Side-chain changes in a minibinder for a Chitinophagaceae cytochrome c domain-containing protein

Our target is a cytochrome c domain-containing protein from Chitinophagaceae, or possibly one domain of it: MKSKTLQITVAVLSVMATVAACSEAGSADKETKKEDISTIRKKEKDELIARGKYLVTVSGCNDCHSPKIMTPMGPIPDTTRLMSGYPSEKGIPTLSEALAKDQNWVKMSPDVTAFAGPWGMTFGANLTPDEATGIGNWTEEVFVKTIRTGKHLGQEGGRPVMPPMPWYVIAKMTDEDLSSMYQYLMSLPAISNRVPAPIPPNEIKITKQ

We start from this 65-residue minibinder: GIKVLDDRIEIKFPKDGSDLDEDEVDESDEPYNMVAFWKDQDYTDEEAKGLARLVQKVYRRIFVH

In silico complex, binder last:
């Protein structure tokens, strides 16, 4: 009556102890579900972060928001600077006269964090949780509204999210998925990097020989 | 195809959306699916091919829906 019957008796007694222990606090006292609230909250957050990392990765956010290092086989993300945006130490790019005047091509920096076109020159934003230069002061609501509206801070009077950032595609994600992406971005190391402001088309600097 | 110039690398993607042929010489002046990169260094052929692979992925996300 001990090995298998004791297990059944303990399980039944745990449930039936609901009458004595459950009638006071008991409906919360499931044996396998007595994890404390803080442990459950941490597990839920870790799951959101893992989902957010997956979504950021497969959506290709690193392609435009992460500096690259050049290898003999081409550029790869610099894993020490993920999501930190256009590396400000490179300064404001200058273009040849031919590229600056061209109206047909999208132009990109070799690390794919700066872009030029009919809109002028734009730079991949710092999406790390740095407060001064990234999104560290953004609430989840502000993050979600920015993506959903294509306006800075989700405000009608805010600056538009500039080309070529495809906010309108990402805006189709569910609230849960956008929340997961926000949680992942907030879990990254904060990196201080002040990305340049957008440059109007007529202010693009031309390289001098 | 991939074309390396003094001031830029030009990458033209197949009009039909197929993968870039890294060894194909660019032959067309068609306006579709074209990206230029301003150069910040000299690039080997293999470095330029690696850049072209990254850019095709980026271009598809930005401009092909």
């Amino acid at each position: 009556m001990k090995s298998k019957t004791l297990q059944i008796t303990v399980a039944v007694l745990s449930v039936m102890a609901t009458v004595a222990a459950c009638s006071e606090a008991g409906s919360a006292d499931k044996e396998t579900k007595k994890e404390d609230i803080s442990t459950i909250r941490k597990k839920e957050k870790d799951e959101l972060i893992a989902r957010g990392k997956y979504l950021v990765t497969v959506s290709g956010c690193n392609d435009c928001h992460s500096p690259k290092i050049m290898t003999p086989m081409g550029p790869i993300p610099d894993t020490t600077r993920l999501m930190s945006g256009y590396p400000s130490e490179k300064g404001i790019p200058t273009l040849s006269e031919a590229l600056a005047k061209d109206q047909n091509w999208v132009k990109m920096s070799p690390d794919v964090t700066a872009f030029a076109g009919p809109w002028g020159m734009t730079f991949g934003a710092n999406l790390t949780p740095d407060e001064a230069t990234g999104i560290g002061n953004w609430t989840e609501e502000v993050f979600v509204k920015t993506i959903r509206t294509g306006k800075h801070l989700g405000q009608e009077g805010g600056r538009p999210v500039m080309p070529p950032m495809p906010w309108y595609v990402i805006a189709k994600m569910t609230d849960e998925d956008l929340s997961s992406m926000y949680q992942y971005l907030m879990s990254l190391p904060a990196i201080s990097n002040r990305v340049p402001a957008p440059i109007p088309p007529n202010e693009i600097k031309i390289t001098k020989q | 195809g991939i074309k390396v110039l003094d001031d830029r690398i030009e990458i033209k993607f197949p009009k039909d959306g197929s993968d870039l042929d890294e060894d194909e010489v660019d032959e067309s002046d068609e306006p579709y699916n074209m990206v230029a990169f301003w150069k910040d260094q000299d690039y080997t052929d293999e470095e330029a091919k690696g850049l072209a692979r990254l850019v095709q992925k980026v271009y598809r996300r930005i401009f092909v829906h």

At the site, the binder's third strand pairs with the backbone of target Val106 and Met108, and sets binder Trp38 among target Pro93, Leu95 and Ala114. The binder's helix runs from target Met70 past Asp63 and Val112 to Pro164. Every structure and every change in binding here comes from a computer model, and none is measured at the bench.

We begin with I11R, in the binder's second strand, which is predicted to bind far worse than the start. Ile11 only grazes target Trp105, and with arginine the model cannot place the binder reliably. Losing so slight a contact hardly explains that, so the charge may be disturbing the binder's own fold. We keep isoleucine.

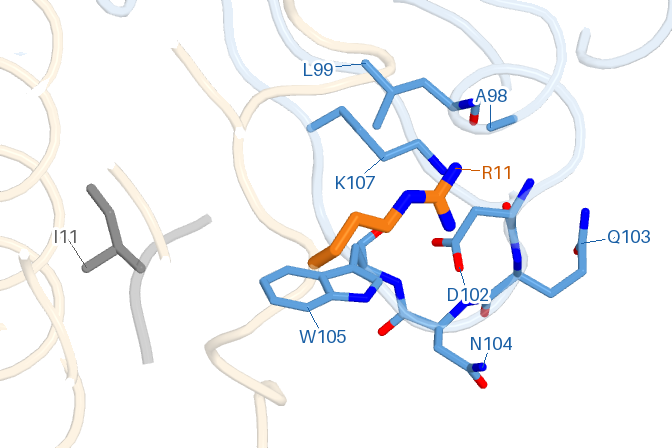
I11R is laid onto the earlier design's pose near target Leu99 and Trp105, with the old side chain gray, the new one orange and target residues blue. In every panel, a dashed line is a polar contact in that particular model; the text counts only contacts that most of the models share.

Round two tries I62A in the helix, and the modelled interaction gets much stronger. Alanine keeps isoleucine's contact with target Pro164 and adds a backbone hydrogen bond to target Tyr168. Nearby, binder Val58 and Tyr59 now meet target Met108 and Val106, respectively, though a few contacts elsewhere drop away. The smaller side chain plausibly lets the helix settle closer. This becomes the best design so far.

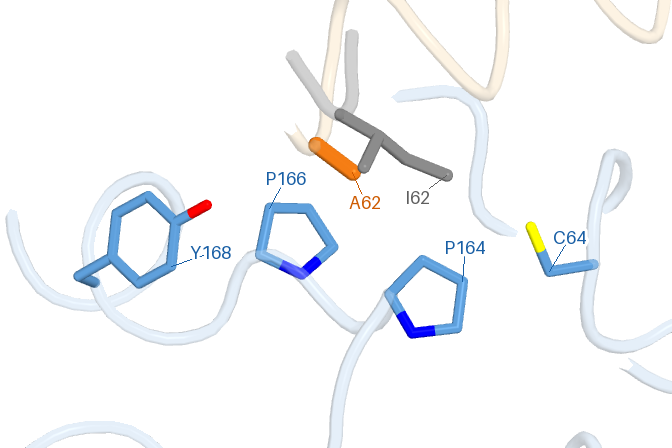
I62A is shown with target Cys64, Pro164, Pro166 and Tyr168.

Round three combines R8N and I11W in the second strand, and the pair underperforms badly in silico. Beforehand, Arg8 rests on target Leu99 and Ile11 brushes target Trp105. Afterward, the pose is too uncertain to read. Bulky tryptophan may disrupt the binder's packing, but we cannot separate the two mutations, and neither is kept.

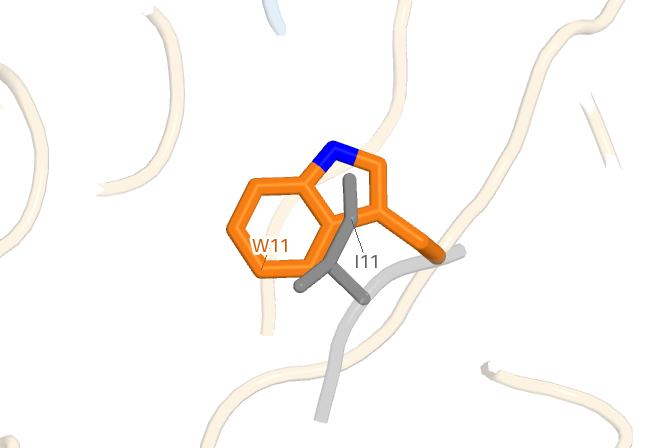
I11W is shown with no target residue close enough to draw.

Next comes Y59F in the helix, and this design is less likely to bind, by the model. Both rings lie against target Val106, so that contact does not explain the decline. The hydroxyl may matter to the binder's own structure or its exposure to water. Tyrosine stays.

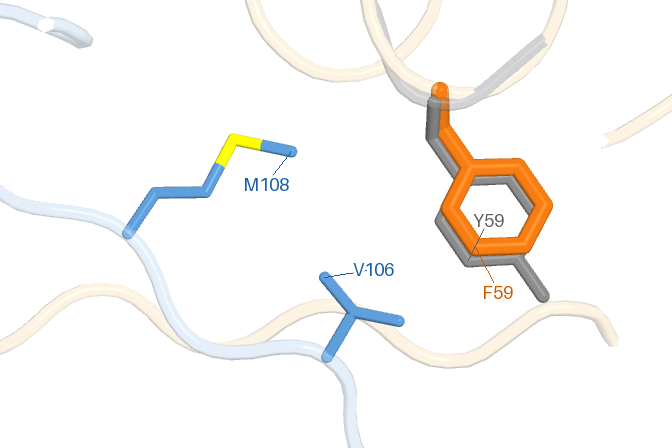
Y59F appears beside target Val106 and Met108.

Round five makes the same exchange in a binder loop, Y43F, which is expected to hurt. Phenylalanine keeps tyrosine's contact with target Met70 and also reaches target Pro110, but binder Phe37 and Trp38 both lose touch with that proline. The loop's gain may come at the strand's expense, and the mutation is dropped.

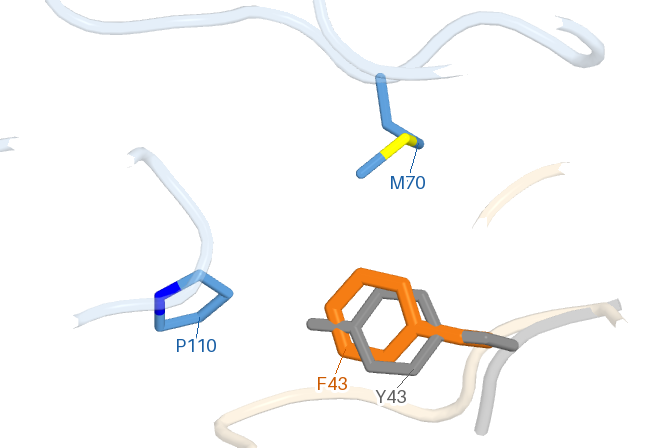
Y43F is drawn with target Met70 and Pro110.

With F63W, near the end of the helix, the modelled interaction gets weaker. In the best design so far, Phe63 nestles among target Val106, Trp119, Pro163 and Pro164. Tryptophan holds on to only Val106 and Pro164, which suggests that its larger ring fits this hydrophobic patch less well. We stay with phenylalanine.

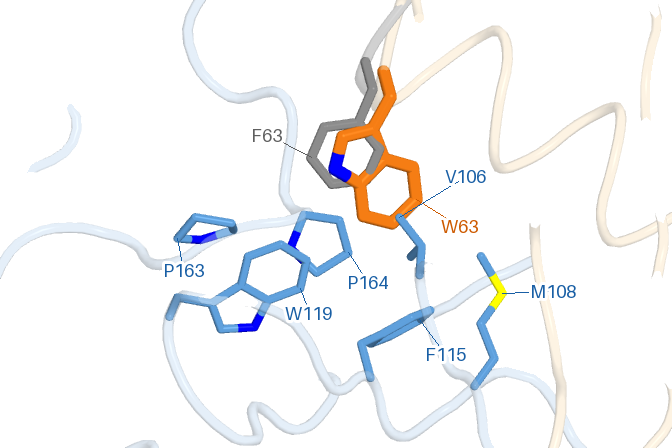
F63W is seen among target Val106, Trp119, Pro163 and Pro164.

Round seven, F37V in the third strand, is predicted to bind better. Phenylalanine touches target Met108 and Pro110, while valine here touches only the proline, and binder Ala36 regains contact with target Trp105. Branched side chains like valine favor a strand conformation, so the benefit may lie in a better seated strand. We carry F37V forward alongside I62A.

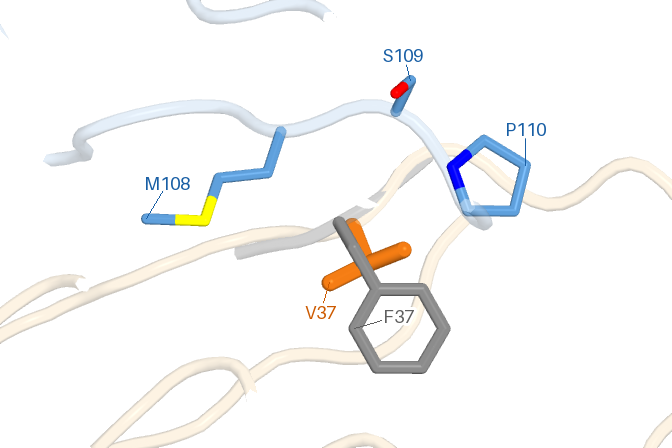
F37V is shown next to target Met108, Ser109 and Pro110.

E47Q, in the helix, leaves predicted binding about the same. Like glutamate, glutamine lies against target Met70 and Pro72, and its amide adds a hydrogen bond to the backbone of target Thr71. Neither the charge nor the new bond seems decisive, so Glu47 remains.

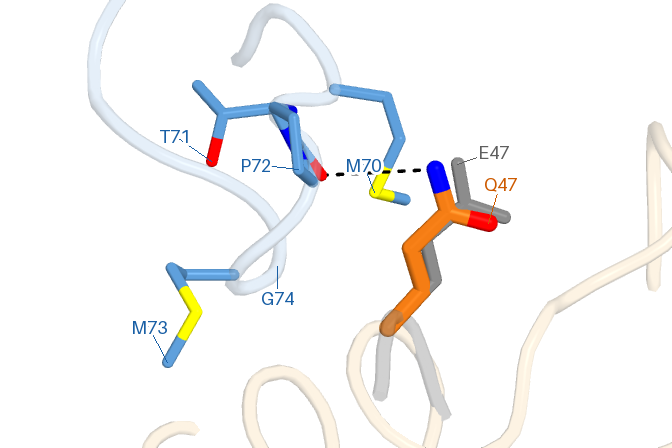
E47Q appears with target Met70, Thr71 and Pro72.

Round nine puts M34H in the third strand and comes out level in silico. Methionine contacts target Asn104 and Trp105 and makes a backbone hydrogen bond with target Val106. Histidine retains only the Trp105 contact, while binder Val35 picks up target Val106, perhaps in compensation. The best design so far is unchanged.

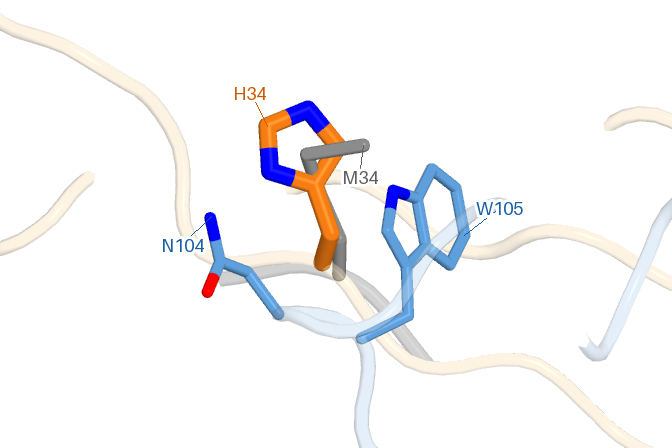
M34H is drawn beside target Asn104 and Trp105.

At the same position, M34T is about as likely to bind as the methionine design, by the model. Threonine also keeps target Trp105 while giving up Asn104 and the backbone bond, so a long hydrophobic side chain appears dispensable here. Methionine stays.

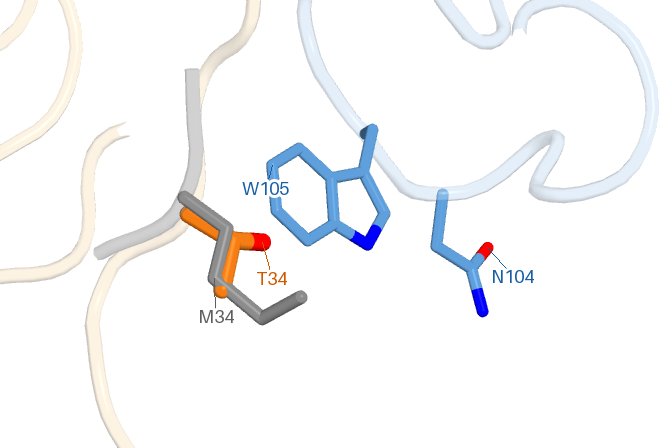
M34T is shown with target Asn104 and Trp105.

Round eleven is W38R, further along that strand, and the modelled interaction holds roughly steady. Tryptophan fills the pocket around target Pro93, Leu95 and Ala114 and bonds to the backbone of target Met108. Arginine trades all of this for hydrogen bonds to target Thr94 and Thr207. Polar contacts apparently offset the lost packing, but with no gain we keep Trp38.

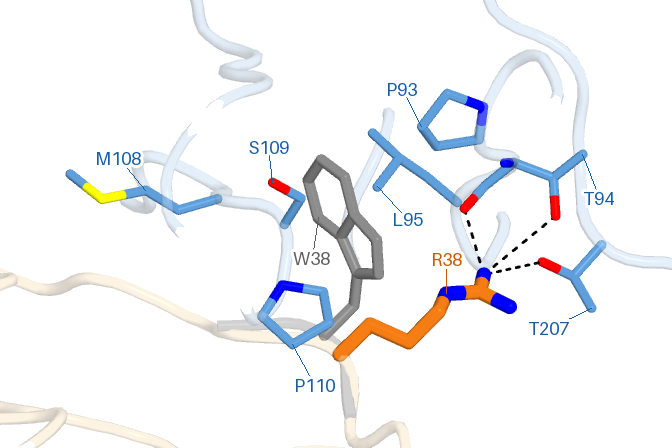
W38R is seen near target Pro93, Thr94, Leu95 and Thr207.

We return to position 34 with M34Q, which is expected neither to help nor to hurt. Glutamine preserves methionine's contact with target Trp105 and the backbone bond to target Val106, and swaps packing against target Asn104 for a hydrogen bond to its backbone. It looks like an even trade and is not carried forward.

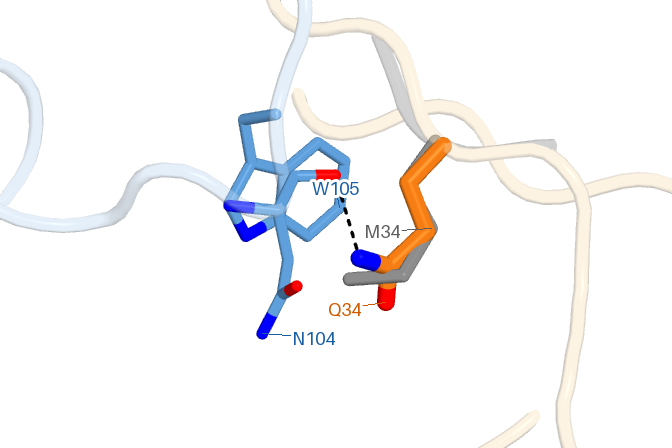
M34Q appears alongside target Asn104 and Trp105.

One residue over, V35M underperforms the best design so far in silico. Valine touches target Met108, and methionine reaches target Val106 as well. However, binder Met34 loses its backbone bond to target Val106 and its contact with Asn104, and binder Lys12 leaves target Trp105. The longer, unbranched side chain may unsettle the strand, so we retain valine.

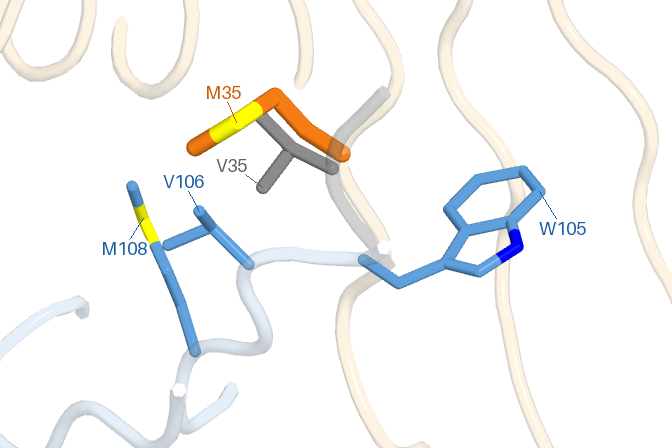
V35M is drawn with target Trp105, Val106 and Met108.

Round fourteen, L54H in the helix, makes little difference to predicted binding. Histidine meets the same target residues as leucine: Asp63, Pro75 and Val112. This partly polar patch seems to accept either, although binder Lys57 and Val58 lose some packing and binder His65 gains a hydrogen bond to target Tyr168. Leucine stays.

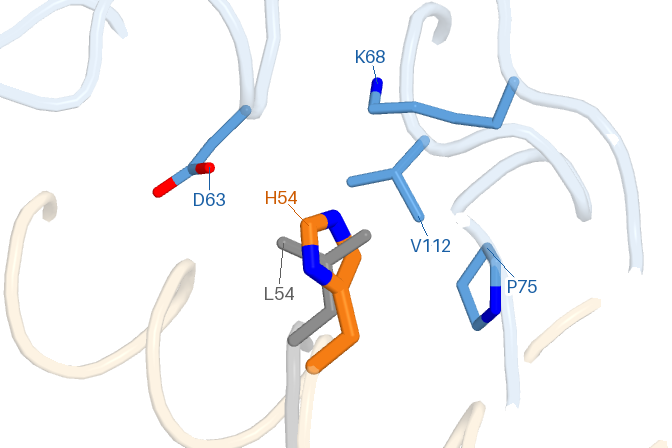
L54H is shown among target Asp63, Lys68, Pro75 and Val112.

Round fifteen pairs two loop mutations, D26V and P31G, and outperforms the best design so far in silico. Neither position has a lasting contact with the target, before or after. Elsewhere, binder Val35 meets target Val106, binder Asp40 forms a salt bridge with target Lys90, and binder His65 hydrogen bonds to target Tyr168. Removing a charge and a rigid proline may let the binder adjust its fit, but we cannot credit either mutation alone. Both are kept.

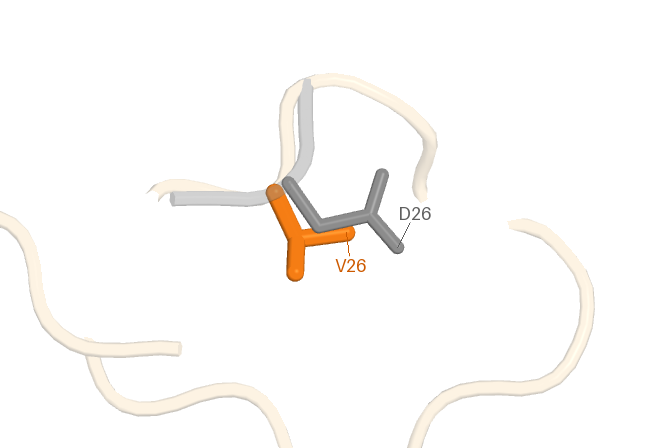
D26V is shown with no target residue near enough to draw.

The best design overall carries D26V, P31G, F37V and I62A. Its interface is modelled with confidence, and it is predicted to bind far better than the start. Here is its sequence: GIKVLDDRIEIKFPKDGSDLDEDEVVESDEGYNMVAVWKDQDYTDEEAKGLARLVQKVYRRAFVH

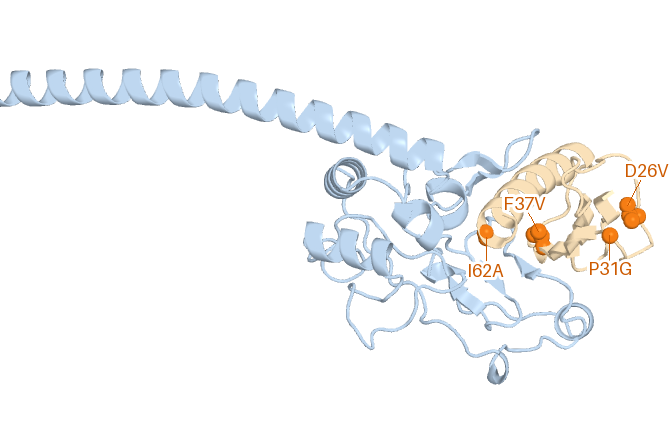
The whole final complex has the target in pale blue and the binder in pale orange, with side chains that differ from the start as orange spheres.

So what does this target want? The predictions favor a binder strand paired with target Val106 and Met108, with compact valines at binder positions 35 and 37. Position 34 tolerates several side chains that touch target Trp105, and position 38 accepts either tryptophan's packing or arginine's hydrogen bonds.

Along the binder's helix, they favor a small alanine at 62 against target Pro164, phenylalanine at 63 and tyrosine at 59, with more latitude at 47 and 54. Binder Asp40 and Lys57 supply charges opposite target Lys90 and Asp63, though neither is varied here. In the binder's loops, the predictions prefer tyrosine at 43 and the combination of Val26 and Gly31.

They argue against the larger residues compared at 35, 37, 62 and 63, against stripping the hydroxyl from Tyr43 or Tyr59, and strongly against I11R or R8N with I11W. An added contact alone is a poor guide to predicted binding, so watch what the neighboring residues gain and lose.